Biochemist: This site on the protein component of ribonuclease P from Candidatus Borkfalkia mixes lysines and arginines with hydrophobic side chains. How can a nanobody cover the greasy parts without stranding charges away from water?
The target sequence is: MYTRLKKNNEFQRLFTRGKKCFSPALIILYMPSDRMRLGVCVSKKHGKSVRRNRIKRLLREAFRRECPLFPRGYSVILIPKQAEEYSLSAFEKSLHSAMTREGLLK
The starting nanobody, numbered sequentially along its chain, is: QVKLEESGGGLVQAGGSLRLSCAASGRTSDLILAGWFRQTPGKERELVAAIDWDDGSTHYADSVKGRFTISRDNAKSTVYLQMNSLKPEDTAVYYCAALDASLVRAYWGPGTQVTVSS

Computed backbone of the complex, before any changes:
Amino acid sequence: MYTRLKKNNEFQRLFTRGKKCFSPALIILYMPSDRMRLGVCVSKKHGKSVRRNRIKRLLREAFRRECPLFPRGYSVILIPKQAEEYSLSAFEKSLHSAMTREGLLK
Amino acid sequence: QVKLEESGGGLVQAGGSLRLSCAASGRTSDLILAGWFRQTPGKERELVAAIDWDDGSTHYADSVKGRFTISRDNAKSTVYLQMNSLKPEDTAVYYCAALDASLVRAYWGPGTQVTVSS
Repeated sequence: MYTRLKKNNEFQRLFTRGKKCFSPALIILYMPSDRMRLGVCVSKKHGKSVRRNRIKRLLREAFRRECPLFPRGYSVILIPKQAEEYSLSAFEKSLHSAMTREGLLK
Repeated sequence: QVKLEESGGGLVQAGGSLRLSCAASGRTSDLILAGWFRQTPGKERELVAAIDWDDGSTHYADSVKGRFTISRDNAKSTVYLQMNSLKPEDTAVYYCAALDASLVRAYWGPGTQVTVSS
């Protein structure tokens, strides 16, 4: 339902001019787009390679579940807040809460 | 909280090579993406190459594919741009950029001039 966000000028514009939303488990950047695109970003503070890869998989699955609820195409970057544990349900709830607050749900 | 400093720019003949370095200092643990942009007078700044700080995946502008290589040294918090087969149209000010996840902030270096003579 979504494609991968390429690291190009659109990515830069999202970081500098996109809307920012903070939620309990996530920082969410978004802007209107012609289709749903997702970038997931983690840093060294989130752990070692295996743990970072697991976090990325959880973020992608959470977005995949919420993606149909968007009323139009958006380019979205998800950045997890630092935590001791990461779970699909926490990411999904945080994403849904942010989407509701920003008026992004159908 | 992050400072970027470019080096390696200069004058080179067409067909030559240069290697740009971008050293990041300060709170670098939150960096998620780094890259190189370039700008010529009267034109918008364009992305040249980017690298994901986590998995090392890269992206290149079509105009530099096969000639430029971006890389990183995570231990030194440094990003490199190896520029081979340089052309006069590569002449520009090259800027290093890095994105910080915690404050959703982009940091830019002061830029380094690259001039390719025919």

Structural biologist: Structures and outcomes here are computed, not measured: each effect comes from comparing predicted interfaces. Every trial edits the current lead, initially the starting nanobody, which has no reliable bound pose.

Biochemist: What does D30G do in the nanobody's CDR1?

Structural biologist: Predicted affinity falls. Glycine removes a negative charge and loosens the backbone, but neither version docks convincingly, so contacts cannot explain it.

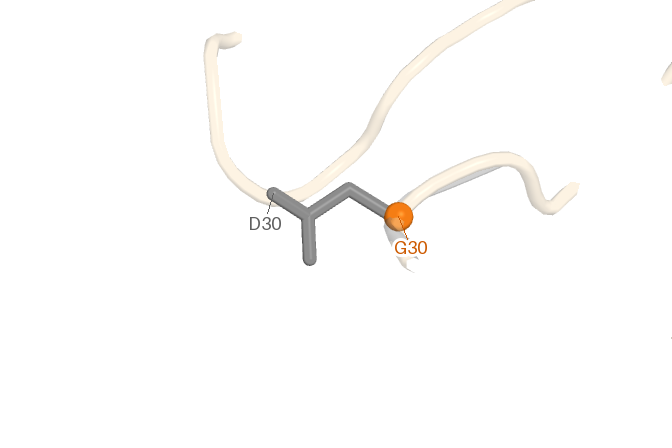
D30G, with the old binder overlaid on the new pose and no target residue near enough to draw; close-ups show old side chains gray, new ones orange and target residues blue. Only one of the repeated predictions is pictured each time, with dashes for its possible hydrogen bonds; the text goes by what most predictions agree on, which may be fewer bonds.

Biochemist: And I32F in CDR1, with D54V in CDR2 and V104G in CDR3?

Structural biologist: Predicted binding is weaker. This adds a ring, removes a carboxylate and strips away a hydrophobic side chain. With placement uncertain, I cannot separate their effects.

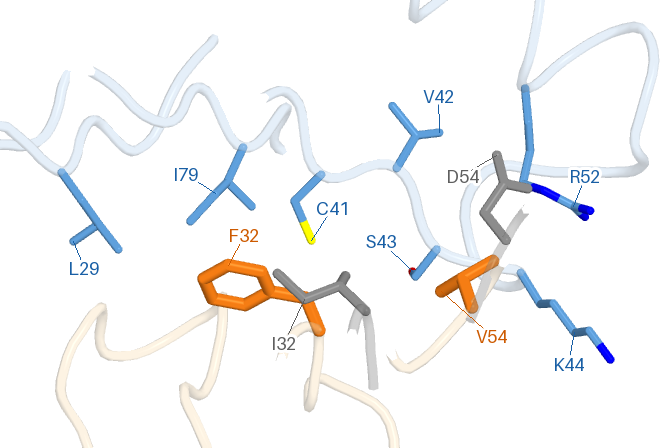
I32F and D54V, with target residues including C41, V42, R52 and I79.

Biochemist: What about S29W in CDR1, plus D54V and D55Y in CDR2?

Structural biologist: That is a poorer predicted binder, again without a settled pose. Losing two acids may reduce attraction to this basic target.

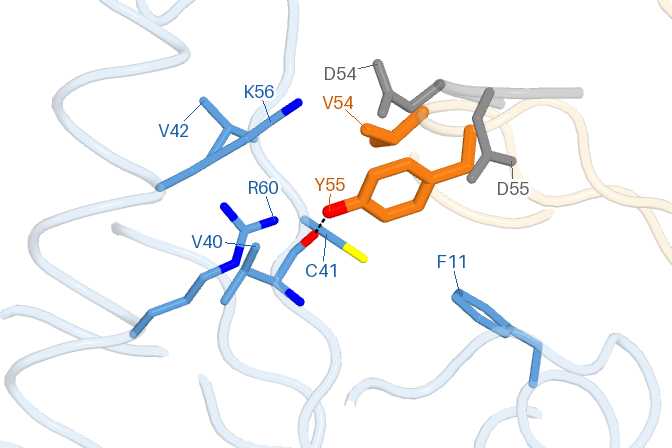
D54V and D55Y near target F11, V42, K56 and R60, with the old binder overlaid.

Biochemist: L31T in CDR1 and L99Y in CDR3?

Structural biologist: The pair is computed to be unfavorable. Both leucines give way to hydroxyl-bearing side chains, with no dependable contacts to show why that hurts.

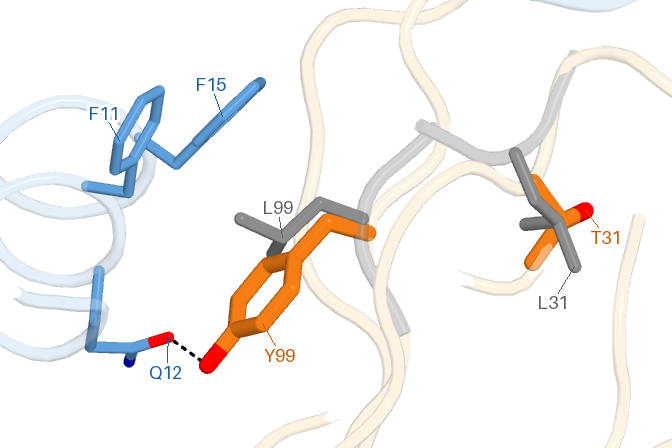
L31T and L99Y, with target F11, Q12 and F15.

Biochemist: How does D54L fare alone?

Structural biologist: Predicted affinity falls. Leucine is similar to aspartate in shape but uncharged, so I suspect this CDR2 charge matters, though the pose remains unresolved.

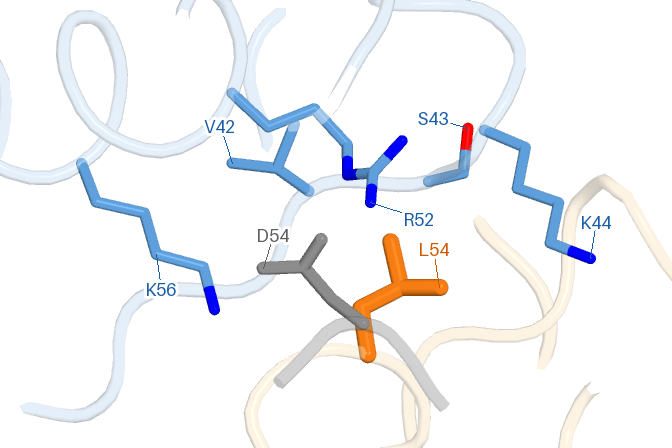
D54L, with target residues including V42, R52 and K56.

Biochemist: Take S29Q in CDR1, with L99M and A101V in CDR3.

Structural biologist: Predicted binding weakens. The charge is unchanged, and no trustworthy interface emerges to single out a cause.

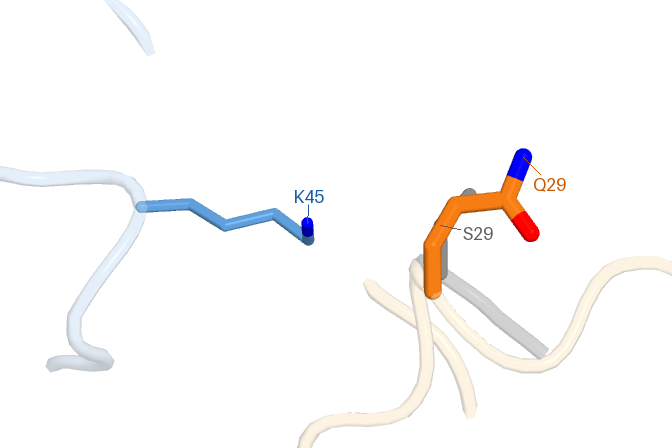
S29Q near target K45, with the old binder overlaid.

Biochemist: L31Q in CDR1 together with S57G in CDR2?

Structural biologist: They make a poorer predicted binder. One loop becomes more polar and the other more flexible, but contacts remain too uncertain to interpret.

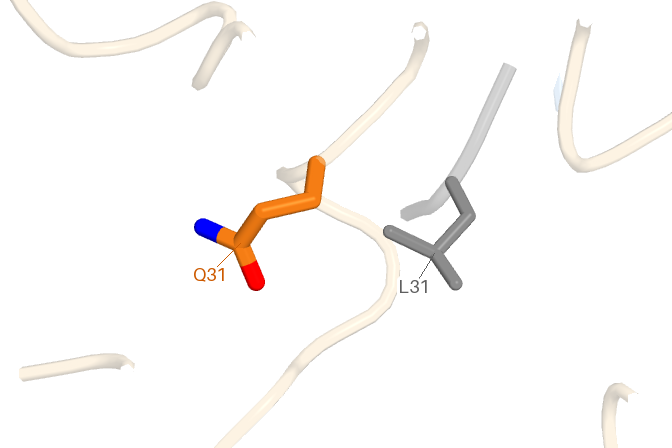
L31Q, with no target residue near enough to draw.

Biochemist: What happens with D52L in CDR2?

Structural biologist: Predicted affinity is about the same, so the current lead stays. Not every lost acid carries a penalty, at least while the nanobody has no defined placement.

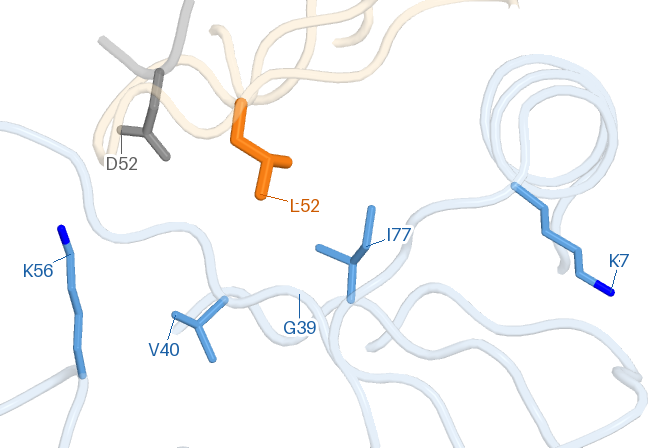
D52L, with target residues including K7, V40 and K56.

Biochemist: And A101V by itself?

Structural biologist: It is computed to be unfavorable. A branched side chain might constrain CDR3, although no reliable pose supports that guess.

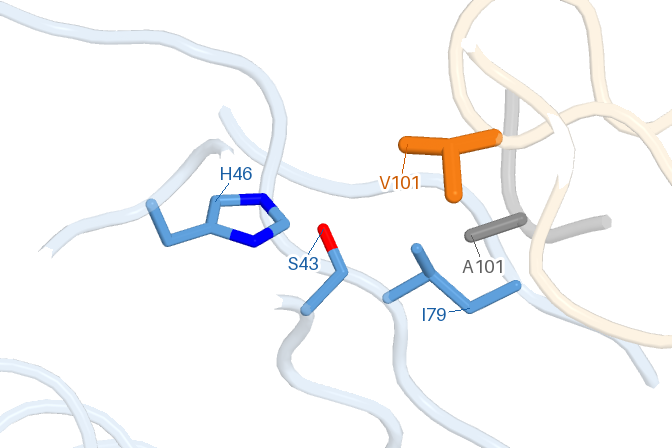
A101V, with target S43, H46 and I79.

Biochemist: L31K in CDR1?

Structural biologist: Predicted binding is weaker, with docking still uncertain. Threonine, glutamine and lysine have all appeared here in losing designs, perhaps because the loop prefers a hydrophobic residue. Only lysine is tested alone.

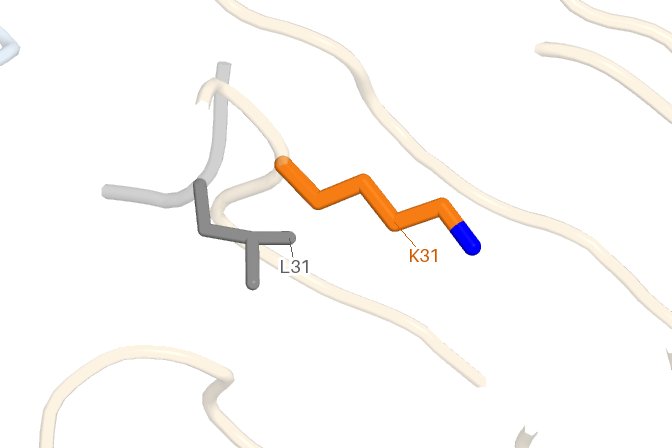
L31K, with no target residue close enough to show.

Biochemist: Suppose we combine D54W and H59Y in CDR2 with S102Y in CDR3.

Structural biologist: Predicted affinity falls. The large aromatic side chains secure no clear pose, and D54's charge is again missing.

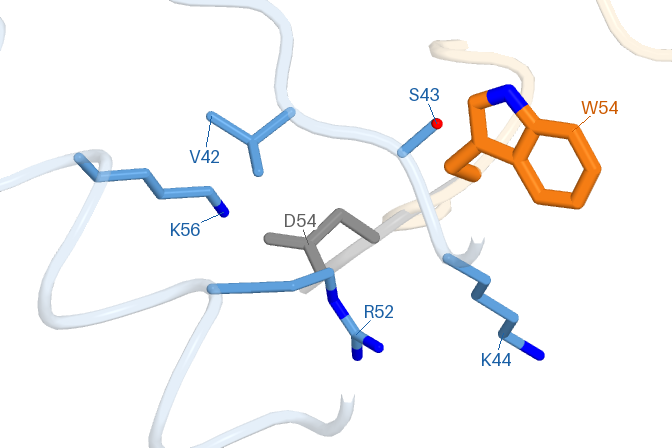
D54W, with target residues including V42, K44, R52 and K56.

Biochemist: D30L, D55Q and S102R, one in each CDR?

Structural biologist: The result is a poorer predicted binder. Contacts give no guidance, but dropping two acids and adding arginine plausibly increases repulsion from the target.

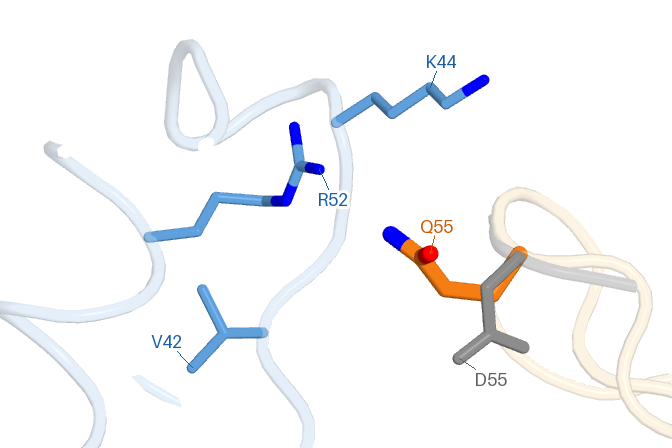
D55Q near target V42, K44 and R52, with the old binder overlaid.

Biochemist: How about W53E in CDR2 with V104G in CDR3?

Structural biologist: Predicted binding is weaker despite the added acid. Shedding two hydrophobic side chains may outweigh it, though the pose is too doubtful to tell.

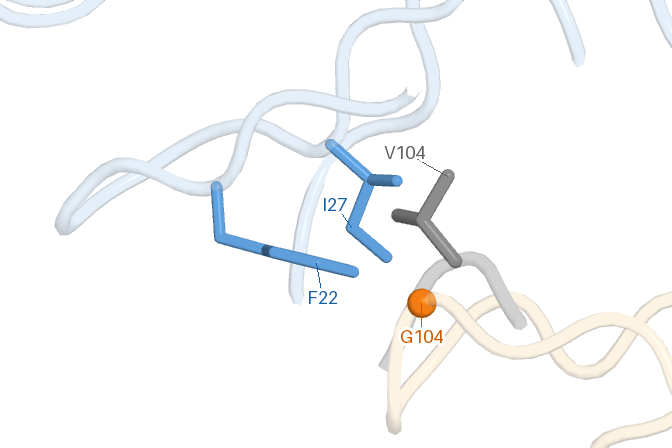
V104G near target F22 and I27, with the old binder overlaid.

Biochemist: What does I32F do on its own?

Structural biologist: Predicted affinity falls. This CDR1 position stays hydrophobic, so size or shape may be responsible, but neither version settles on the target.

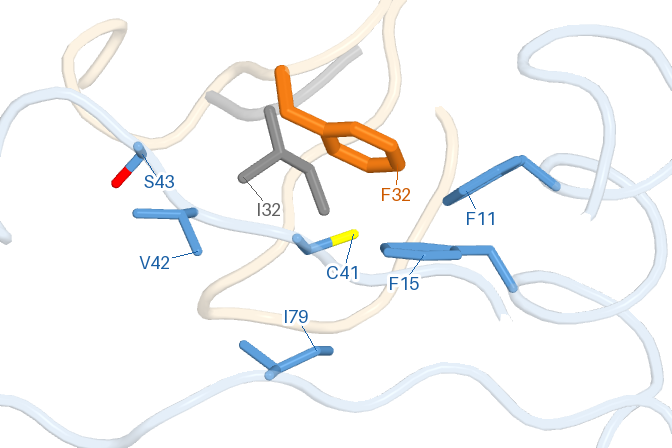
I32F, with target residues including F15, C41, V42 and I79.

Biochemist: L33F in CDR1, with A101V and V104Y in CDR3?

Structural biologist: The set is computed to be unfavorable. All three add bulk without establishing a pose, and A101V already loses alone.

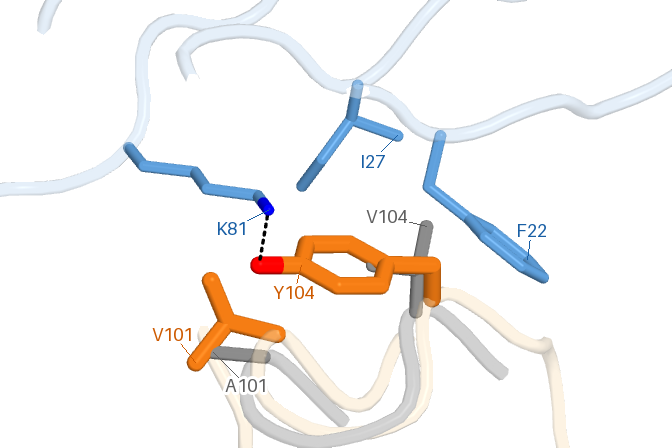
V104Y and A101V near target F22, I27 and K81, with the old binder overlaid.

Biochemist: And S29D in CDR1, S57D in CDR2 and R105T in CDR3?

Structural biologist: Predicted affinity rises sharply, and this becomes the current lead. A defined pose now appears. The nanobody's D29 makes a hydrogen bond involving backbone with target S43, pairs backbone to backbone with K44 and K45, and rests against K45. D57 only brushes target K7, and T105 has no lasting contact.

Together the edits make the nanobody three charge units more negative, which probably suits this basic surface. None is tested alone, so D29's contacts do not earn it sole credit.

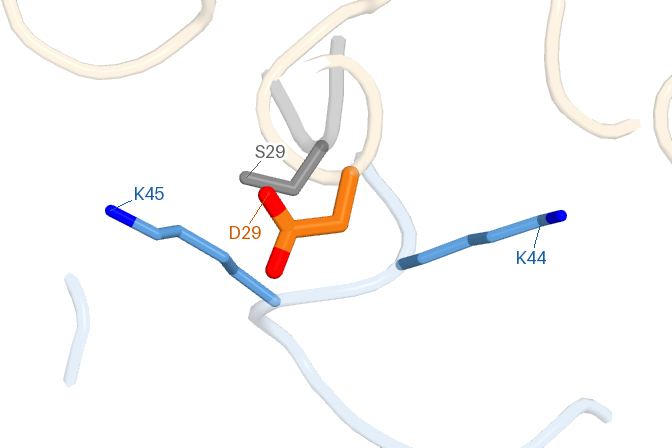
S29D, with target K44 and K45.

Biochemist: What about L103N in CDR3?

Structural biologist: Predicted binding is stronger, and the edit is carried forward. Leucine lay against target F22, whereas asparagine merely grazes K20, F22 and I27. Meanwhile the nanobody's W108 gains contact with target F15, and its L33 loses that contact. The local contacts do not explain the gain; perhaps a polar residue here lets the loop settle more comfortably.

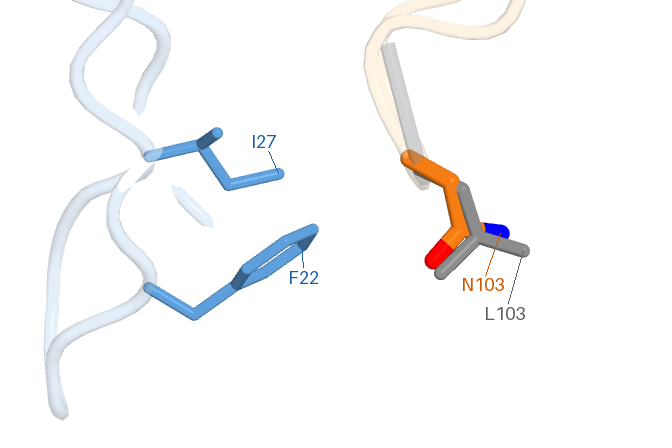
L103N, with target F22 and I27.

Biochemist: L99R and A106T, both in CDR3?

Structural biologist: This is a better predicted binder and becomes the current lead. Like leucine, R99 lies against target F15, but it also hydrogen-bonds to Q12. Arginine's hydrocarbon stem and polar tip can serve both roles. A106 skimmed F15, while T106 makes no consistent contact.

Elsewhere, the nanobody's D29, I32 and L33 pick up packing with target K45, F15 and K7, respectively. Its D30 loses a salt bridge to K45, L33 leaves C41, and F37 leaves F15. The new hydrogen bond may help, but the two edits are not separated.

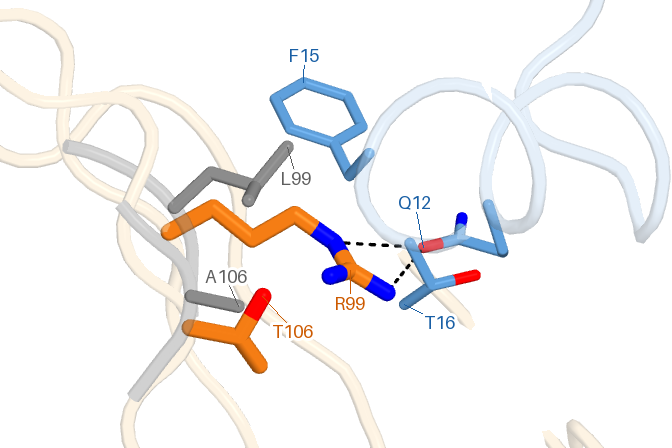
L99R and A106T, with target Q12, F15 and T16.

Biochemist: What does I32A do in CDR1?

Structural biologist: Predicted affinity falls steeply, so I32 stays. Isoleucine nestles among target F15, C41, V42, S43 and I79; with alanine, the reliable pose disappears. A methyl group probably cannot fill that space. Since phenylalanine also loses in the starting design, I infer that the position wants a medium-sized aliphatic side chain.

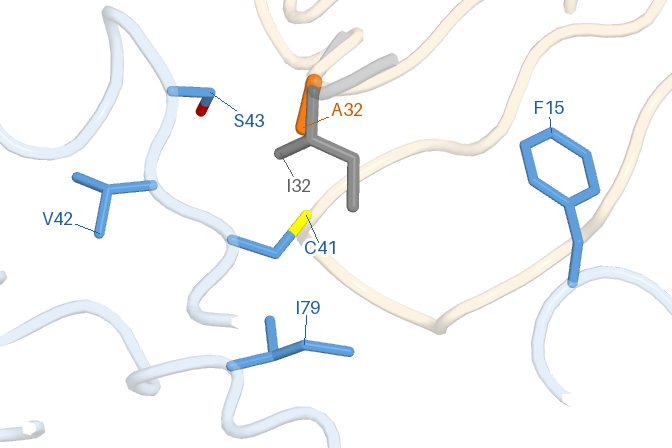
I32A, with target F15, C41, V42, S43 and I79.

Biochemist: Which design is best overall?

Structural biologist: The one carrying S29D, S57D, L99R, L103N, R105T and A106T. It is a far better predicted binder than the start, with a confidently modelled interface.
Its sequence is: QVKLEESGGGLVQAGGSLRLSCAASGRTDDLILAGWFRQTPGKERELVAAIDWDDGDTHYADSVKGRFTISRDNAKSTVYLQMNSLKPEDTAVYYCAARDASNVTTYWGPGTQVTVSS

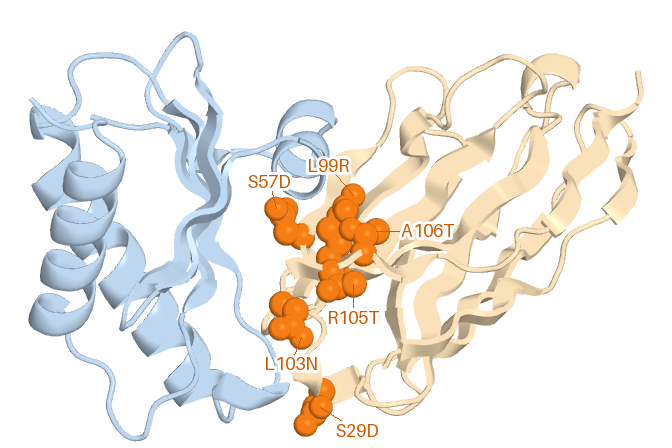
The final complex, with the target pale blue, the binder pale orange and side chains that differ from the start as orange spheres.

Biochemist: So what does this target want from a binder?

Structural biologist: The predictions favor well-fitted hydrophobic side chains accompanied by acids. The nanobody's I32 covers the patch around target F15, C41 and I79, V104 meets F15, I27, L29 and I79, and L33 lies against K7 and F11. R99 spans target F15 and Q12, while framework F37 and L47 also contact Q12.

In CDR2, aspartates form salt bridges with the target: D52 with K7, D54 with R52 and K56, D55 with K56, and D57, in this final model, with R4 and K7. In CDR1, D29 holds the backbone at target K44 and K45. Position 103 is better polar than left as leucine.

The predictions argue against shrinking or enlarging I32, making D54 hydrophobic, or putting valine at 101, although only the shrinking is tested from a well-defined pose. Extra aromatic bulk brings no predicted benefit in these trials. Positive charge seems acceptable where it has a partner, as at R99, while the nanobody's R27 remains a possible source of repulsion beside target K45.